Side-chain edits in a nanobody designed against a DUF2442 domain-containing protein

The target is a DUF2442 domain-containing protein from Cytophagales.

Target sequence: MHAIIDIIHIEPFKLTLKFESGEIRNVDLQKKLIEWGENPKSKFADLKEPKNFLKVKIDPEFQSLVWDNGIDLCPDFLFELGI

Starting nanobody, numbered sequentially along the chain: EVQLLESGGGLVQAGDSLRLSCAASGRTSFIKFMGWFRQAPGKEREFVAAIRWSDGSTYYADSVKGRFTISRDNAKNTVYLQMNSLKPEDTAIYYCAAELGMSRSRIFSEDYYQYWGQGTQVTVSS

Predicted structure:
Amino acid sequence: MHAIIDIIHIEPFKLTLKFESGEIRNVDLQKKLIEWGENPKSKFADLKEPKNFLKVKIDPEFQSLVWDNGIDLCPDFLFELGI
Amino acid sequence: EVQLLESGGGLVQAGDSLRLSCAASGRTSFIKFMGWFRQAPGKEREFVAAIRWSDGSTYYADSVKGRFTISRDNAKNTVYLQMNSLKPEDTAIYYCAAELGMSRSRIFSEDYYQYWGQGTQVTVSS
């Protein structure tokens, strides 16, 4: 598992993440948020608002990303999506 | 890039059984939960059942407990919903859904699932 240990930089809708391995990856979530947030009632649609996207933290239980609205994303998914 | 395809819906009489299938394809290795939701005419879509992919733990709505069973076939990336003792109130479009989130606390709400099937109609006549 590619545990996340730091969010180095965040901007809508991109993250620079440091993983436990020491690797640093740039993750662009814009396309995924469009896809998953097609339904405006979806919690993924909420994250298309920049102020909501910016309210992200590392979940200490799973070492994943979690947003204030409850969305979480697996670290392995973020690692593979990242560059 | 996960595609979900439901099958097994149909018209049955009260007391009958049906088995729904949901085949997942694409980048399925990141799926953490698969679930079933249903939507009756004029109603909100509601949770039916979910299964955690890693350990097979199952979760059910109270309205279907004891009658429905969710199961999985890891080799086929397929989830099943065995529906026994069907009632007219079970009539709905049944949707398969996949969630990539880690926490089970969000599996009961459709708002947190990333991928959805097209739905399969189940009609239970009296």

All structures and outcomes described here are computed predictions, and none has been measured in the laboratory.

The first variant changes glycine 101 to arginine and tyrosine 115 to phenylalanine, both in the binder's CDR3 loop, and ranks far lower than the starting design. Gly101 originally grazes target Asp72, while Tyr115 rests against target Trp36 and hydrogen-bonds to it. The variant has no reliable pose, so the arginine's bulk and the missing hydroxyl are both only possible causes. The start remains the incumbent, the best design so far.

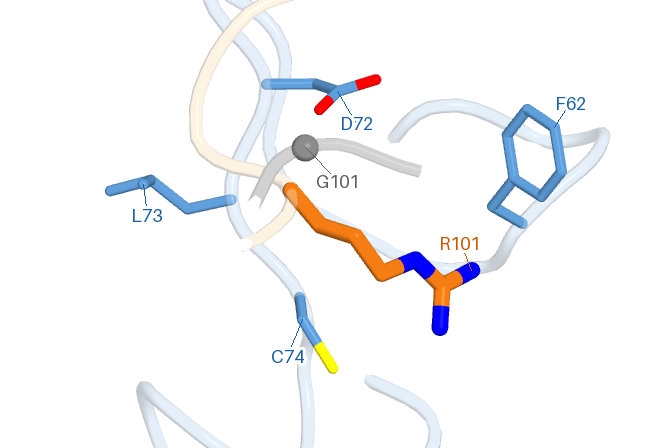
Glycine 101 to arginine, overlaid on the earlier pose near target Phe62, Asp72 and Cys74, with the old side chain gray, the new one orange and target residues blue. The close-ups each come from a single predicted structure, whose polar contacts are dashed; only those that persist from model to model count as bonds in the text.

Changing serine 29 to glutamine in CDR1 and glutamine 114 to asparagine in CDR3 is predicted to improve binding. Position 29 has no persistent target contact before or after. Asn114 lies against target Trp36 and Phe44 as the glutamine did, and binder Leu100 now also reaches Trp36. The shorter amide may let the loop settle against these helical aromatic residues, although neither edit is tested alone. This variant becomes the incumbent.

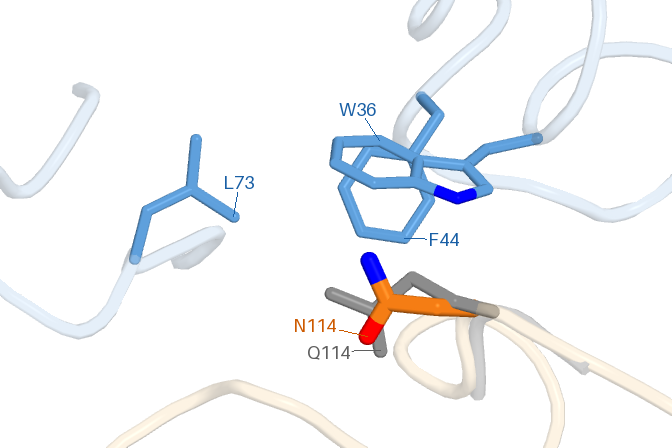
Glutamine 114 to asparagine, beside target Trp36, Phe44 and Leu73.

Phenylalanine 30 to tyrosine, together with leucine 100 to threonine, is strongly disfavored by the calculation. In the incumbent, CDR1's Phe30 lies along the target helix bearing Asp76, Phe77 and Glu80, and CDR3's Leu100 touches target Trp36 and Phe77. Both edits bring a hydroxyl near aromatic surface, which could be costly, but no dependable pose emerges to show this.

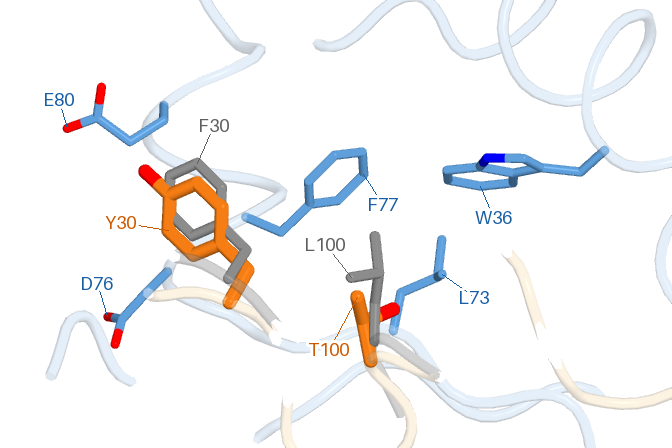
Phenylalanine 30 to tyrosine and leucine 100 to threonine, with target Trp36, Asp76, Phe77 and Glu80.

With leucine 100 to tryptophan and methionine 102 to asparagine, the binder is predicted to bind more weakly. Trp100 reaches the same target residues as the leucine. Asn102 merely touches target Asp72, giving up the methionine's hydrogen bond to that residue's backbone and its packing against target Phe62 and Cys74. New interactions, including a salt bridge from binder Arg104 to target Asp59, apparently fail to compensate.

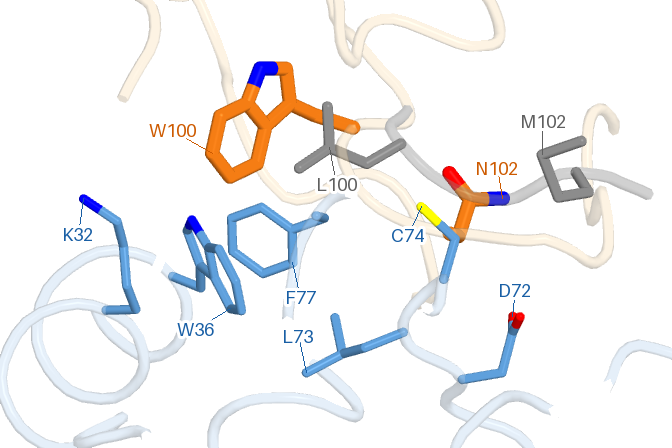
Leucine 100 to tryptophan and methionine 102 to asparagine near target Trp36, Asp72 and Phe77, with the old binder overlaid on the new pose.

A variant with leucine 100 to valine and aspartate 111 to glycine, both in CDR3, ranks far higher. Val100 leaves target Trp36 and only brushes Phe77. Gly111 loses the aspartate's packing against target Lys43 but keeps the main-chain hydrogen bond to it. Binder Gly101 gains a main-chain hydrogen bond with target Cys74, and binder Met102 shifts from target Phe62 to lie against Phe44 and Asp72. Smaller side chains may let CDR3 seat better, though the gain belongs to the pair. Both edits join the incumbent.

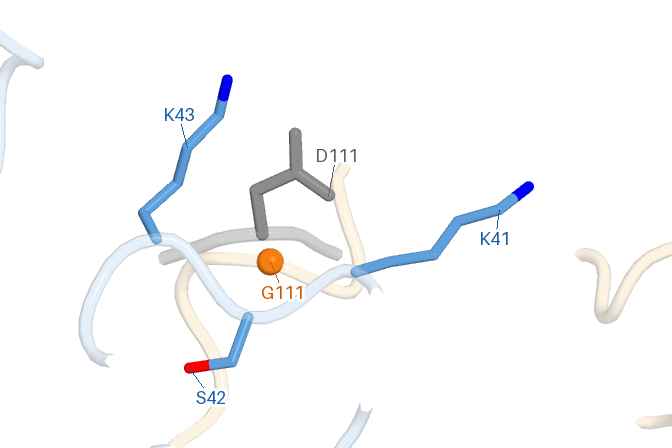
Aspartate 111 to glycine, next to target Lys41, Ser42 and Lys43.

Valine 100 to phenylalanine with methionine 102 to arginine is predicted to impair binding severely. Phe100 contacts target Trp36 and Phe77, while Arg102 abandons target Phe44 and Asp72 for Phe62. Binder Gly101 and Ser103 lose their hydrogen bonds to the backbone of target Cys74 and Asp72, respectively. The larger residues seem to displace the loop, at a cost that added aromatic contact does not repay.

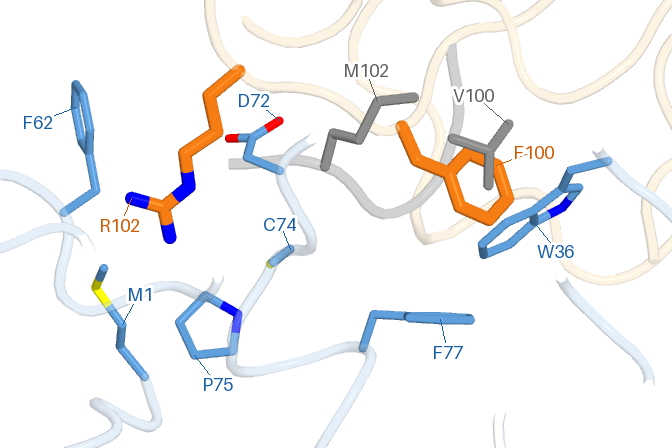
Valine 100 to phenylalanine and methionine 102 to arginine near target Trp36, Phe62 and Phe77, with the old binder overlaid on the new pose.

The CDR3 edits serine 103 to threonine and tyrosine 112 to leucine rank lower than the incumbent. Thr103 preserves the serine's contact with target Phe62 and its hydrogen bond to the Asp72 backbone. Leu112 still touches target Lys43 and Ile71, but loses the tyrosine's contact with Gly70 and its hydrogen bond to the Asn69 backbone. This points to position 112, where leucine has neither the reach nor the hydroxyl.

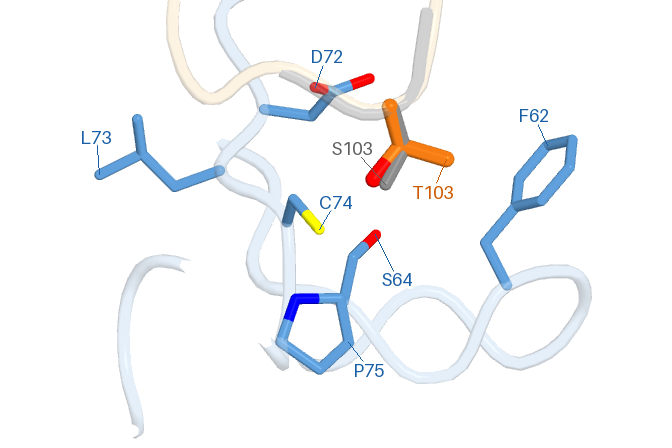
Serine 103 to threonine, among target Phe62, Ser64, Asp72 and Cys74.

Combining arginine 104 to lysine with glutamate 110 to aspartate in CDR3 is predicted to give much weaker binding. The incumbent's Arg104 forms salt bridges with target Asp59 and Glu61, lies against Phe62 and Asp72, and hydrogen-bonds to the Asp72 backbone. Lys104 holds no stable contact, suggesting that the broad guanidinium group matters beyond its charge. Asp110 forms a salt bridge with target Lys43, in place of the glutamate's hydrogen bond to target Asn39 and packing against Lys41.

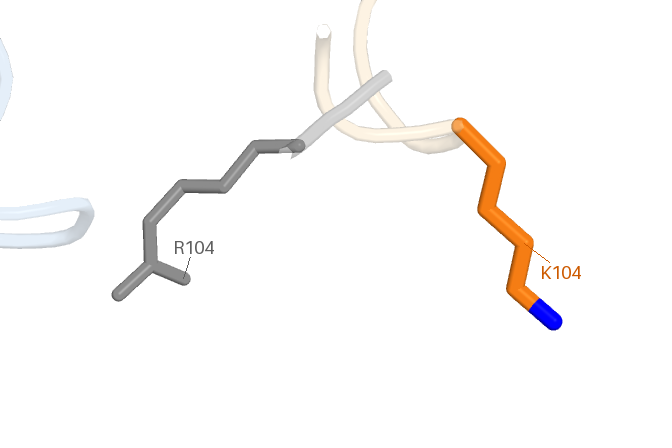
Arginine 104 to lysine, with the old binder overlaid on the new pose and no target residue near enough to be drawn.

Glycine 111 to alanine, paired with tyrosine 115 to phenylalanine, is disfavored by the calculation. Ala111 retains the main-chain bond to target Lys43 and adds contact with Ser42, while neighboring binder Tyr112 slips off target Gly70. Phe115 stays against target Trp36 but cannot hydrogen-bond to it. Either the added methyl group or the lost hydroxyl could be responsible.

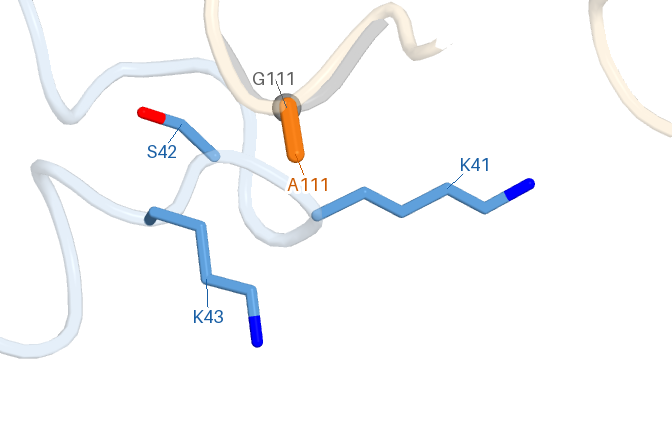
Glycine 111 to alanine, beside target Lys41, Ser42 and Lys43.

In CDR1, arginine 27 to histidine and phenylalanine 30 to leucine together rank far lower. The shorter, mostly neutral histidine loses the arginine's salt bridge with target Glu80. Leu30 still touches target Asp76 and Phe77 but also falls short of Glu80. Both edits thus withdraw from the same helical residue, which plausibly loosens the hold of CDR1.

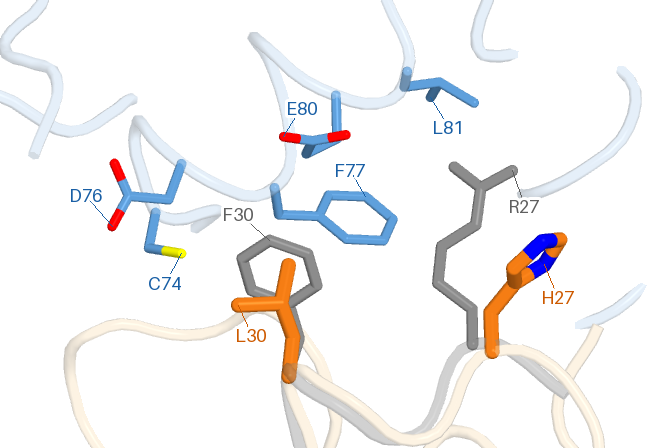
Arginine 27 to histidine and phenylalanine 30 to leucine, with target Asp76, Phe77 and Glu80.

The variant carrying serine 103 to glycine and tyrosine 115 to serine is predicted to bind much more weakly. Gly103 still hydrogen-bonds to the backbone of target Asp72 but no longer rests on Phe62. Ser115 loses target Trp36 altogether, so a hydroxyl without the ring appears insufficient. Lost packing against these aromatic residues probably outweighs a new salt bridge between binder Arg104 and target Asp72.

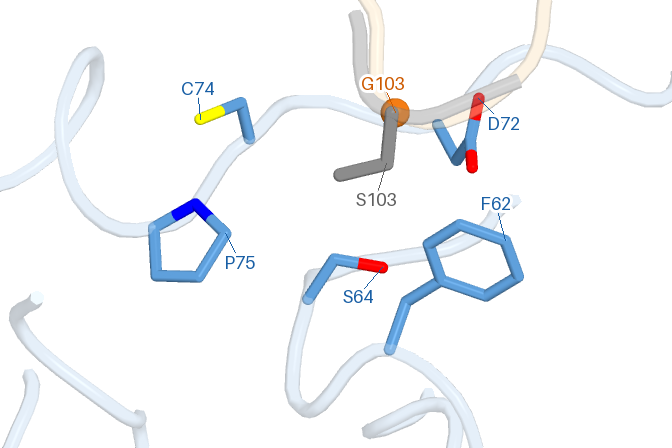
Serine 103 to glycine, near target Phe62, Asp72 and Cys74.

Arginine 104 to tyrosine plus asparagine 114 to arginine is heavily disfavored. The first edit removes the positive charge facing target Asp59 and Glu61. The second puts a long, charged side chain where a compact amide met target Trp36 and Phe44. Either could disrupt the interface, but the pose is too uncertain to assign contacts.

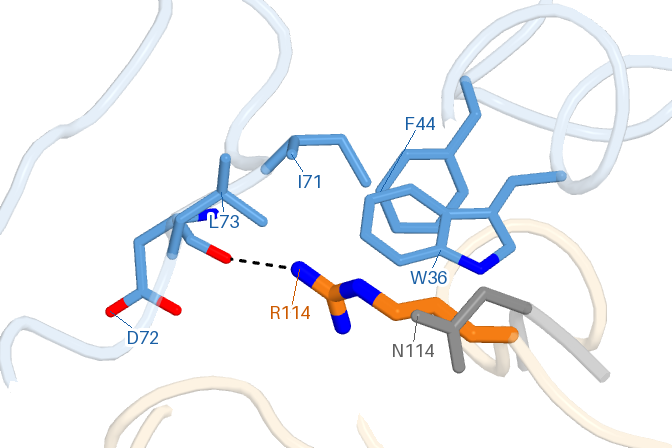
Asparagine 114 to arginine, with target Trp36, Phe44 and Ile71.

Phenylalanine 30 to tyrosine, this time with glycine 111 to proline, is predicted to impair binding. Tyr30 keeps the phenylalanine's contacts with target Asp76, Phe77 and Glu80. Pro111 touches target Ser42 and retains the main-chain bond to Lys43, presumably through its carbonyl. Binder Glu110 leaves target Lys41 and binder Met102 leaves target Asp72, which may reflect a stiffened CDR3, although the tyrosine cannot be excluded as a cause.

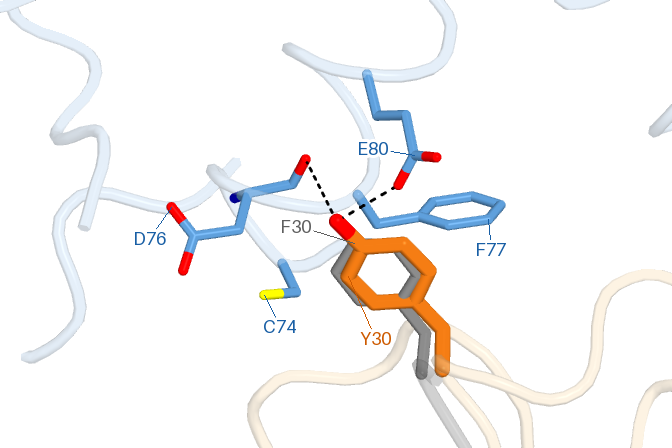
Phenylalanine 30 to tyrosine, against target Asp76, Phe77 and Glu80.

Changing valine 100 to alanine and glycine 111 to leucine yields a lower-ranking variant. Ala100 gives up the valine's marginal contact with target Phe77. Leu111 keeps the main-chain bond and packs against target Lys41 and Lys43, but binder Glu110 loses target Asn39 and Lys41. The leucine appears to gain its contacts at its neighbor's expense.

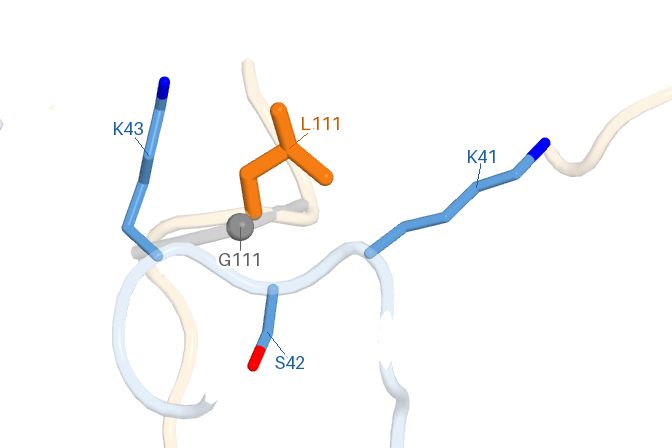
Glycine 111 to leucine, beside target Lys41, Ser42 and Lys43.

The calculation strongly disfavors arginine 27 to glutamate combined with tyrosine 112 to isoleucine. The charge reversal trades a salt bridge with target Glu80 for one with target Lys32. Ile112 touches only target Ile71, losing Lys43, Gly70 and the hydrogen bond to the Asn69 backbone. Since position 27 finds a new partner, the loss at 112 may be the greater problem.

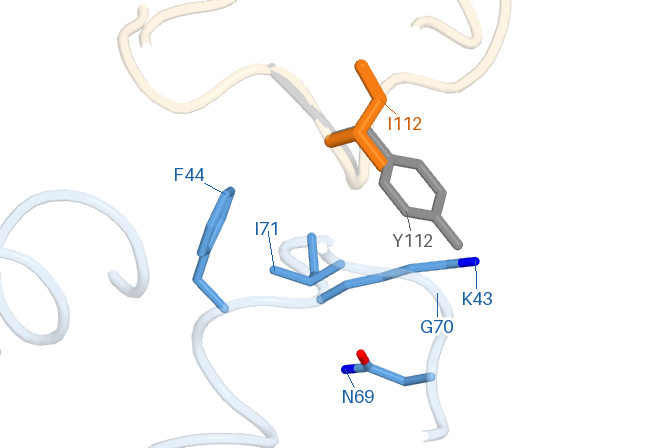
Tyrosine 112 to isoleucine, with target Lys43, Asn69, Gly70 and Ile71.

With arginine 104 to aspartate and tyrosine 112 to phenylalanine, predicted binding is far weaker. Asp104 makes no lasting contact, as expected for a short acid facing target Asp59, Glu61 and Asp72. Phe112 preserves the ring's packing against target Lys43, Gly70 and Ile71 but lacks the hydrogen bond to the Asn69 backbone. The hydroxyl's worth cannot be separated from the charge reversal.

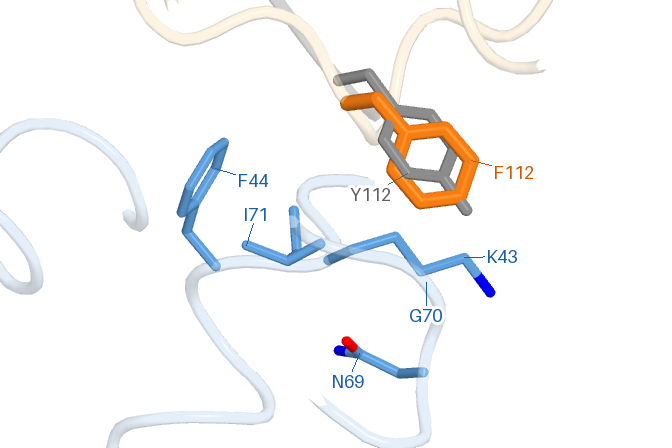
Tyrosine 112 to phenylalanine, with target Lys43, Asn69, Gly70 and Ile71.

Glycine 111 to serine with tyrosine 115 to phenylalanine ranks far lower. Ser111 keeps the main-chain bond, touches target Lys43 and adds a hydrogen bond to the Lys41 backbone, while Phe115 again loses the bond to target Trp36. Binder Glu110 parts from target Asn39, and binder Met102 from target Phe44. The earlier alanine variant, otherwise identical, falls less far, so serine seems the poorer fit despite its extra bond.

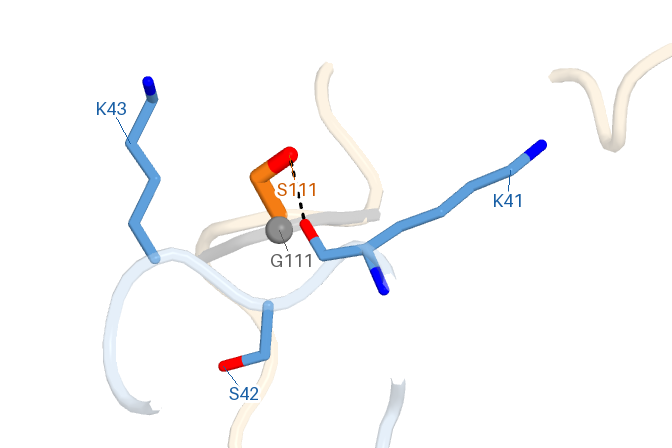
Glycine 111 to serine, next to target Lys41, Ser42 and Lys43.

Glycine 101 to phenylalanine and glycine 111 to valine are together predicted to impair binding greatly. Both positions keep their main-chain bonds and add packing, Phe101 against target Trp36 and Phe77, and Val111 against target Ser42 and Lys43. Binder Glu110 again loses target Asn39 and Lys41. The loop may depend on backbone shapes that glycine adopts most easily, a cost that contacts alone would not reveal.

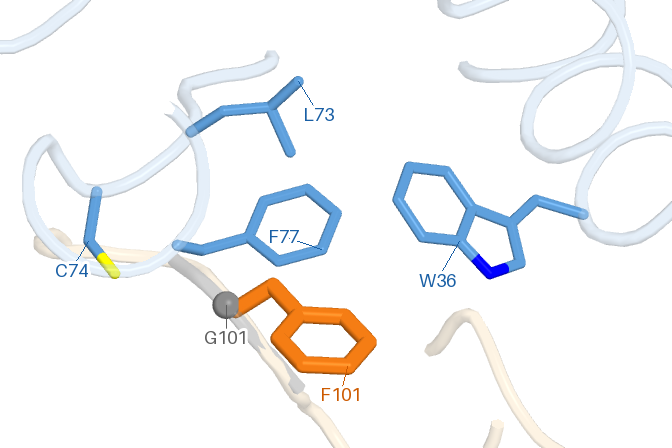
Glycine 101 to phenylalanine, near target Trp36, Cys74 and Phe77.

A variant with glycine 111 to tyrosine and tyrosine 115 to alanine is predicted to bind more weakly. Tyr111 keeps the main-chain bond and lies against target Lys41 and Ser42, while binder Glu110 loses its hold on target Asn39 and Lys41. Ala115 no longer reaches target Trp36. The new ring apparently does not make up for these losses.

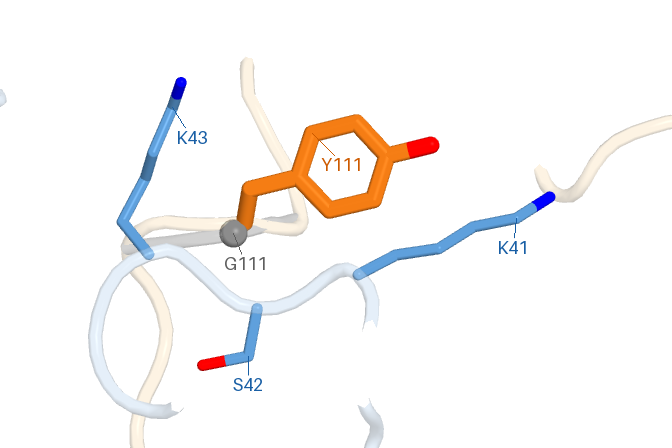
Glycine 111 to tyrosine, beside target Lys41, Ser42 and Lys43.

The best design overall is the incumbent, which carries serine 29 to glutamine, leucine 100 to valine, aspartate 111 to glycine and glutamine 114 to asparagine. It ranks far higher than the start, and its interface is predicted with confidence.

Final sequence: EVQLLESGGGLVQAGDSLRLSCAASGRTQFIKFMGWFRQAPGKEREFVAAIRWSDGSTYYADSVKGRFTISRDNAKNTVYLQMNSLKPEDTAIYYCAAEVGMSRSRIFSEGYYNYWGQGTQVTVSS

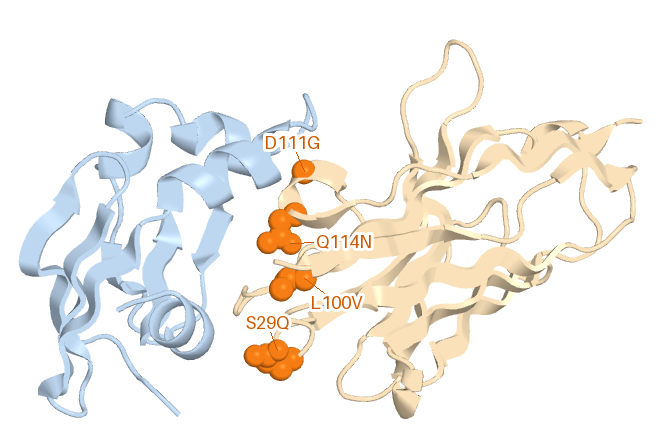
The final complex, with the target pale blue, the binder pale orange and side chains that differ from the start as orange spheres.

Because the edits come in pairs, preferences at single positions are inferences. The predictions favor a CDR3 that hydrogen-bonds to the target backbone at Lys43, Asn69, Gly70, Asp72 and Cys74, through binder Gly111, Tyr112, Arg106, Ser103 and Arg104, and Gly101, respectively. They favor glycine at 101 and 111, a modest hydrophobic residue such as valine at 100, methionine at 102 against target Phe44, and serine at 103 beside target Phe62.

The favored aromatic residues are binder Phe30 on the target helix around Phe77, and tyrosines at 112 and 115, where both packing and hydrogen bonding contribute. A compact asparagine at 114 suits target Trp36 and Phe44. The target's acidic sites call for arginine, at 104 for Asp59 and Glu61 and at 27 for Glu80. Binder Glu110 and framework Arg45 hydrogen-bond to target Asn39, and framework Glu44 pairs with target Lys41.

The predictions argue against replacing either CDR3 glycine, placing a bulky ring at 100, exchanging Arg104 even for lysine, or stripping the ring or hydroxyl from Tyr112 or Tyr115. On this target, a new contact often comes with the loss of a neighboring one, and is no assurance of tighter predicted binding.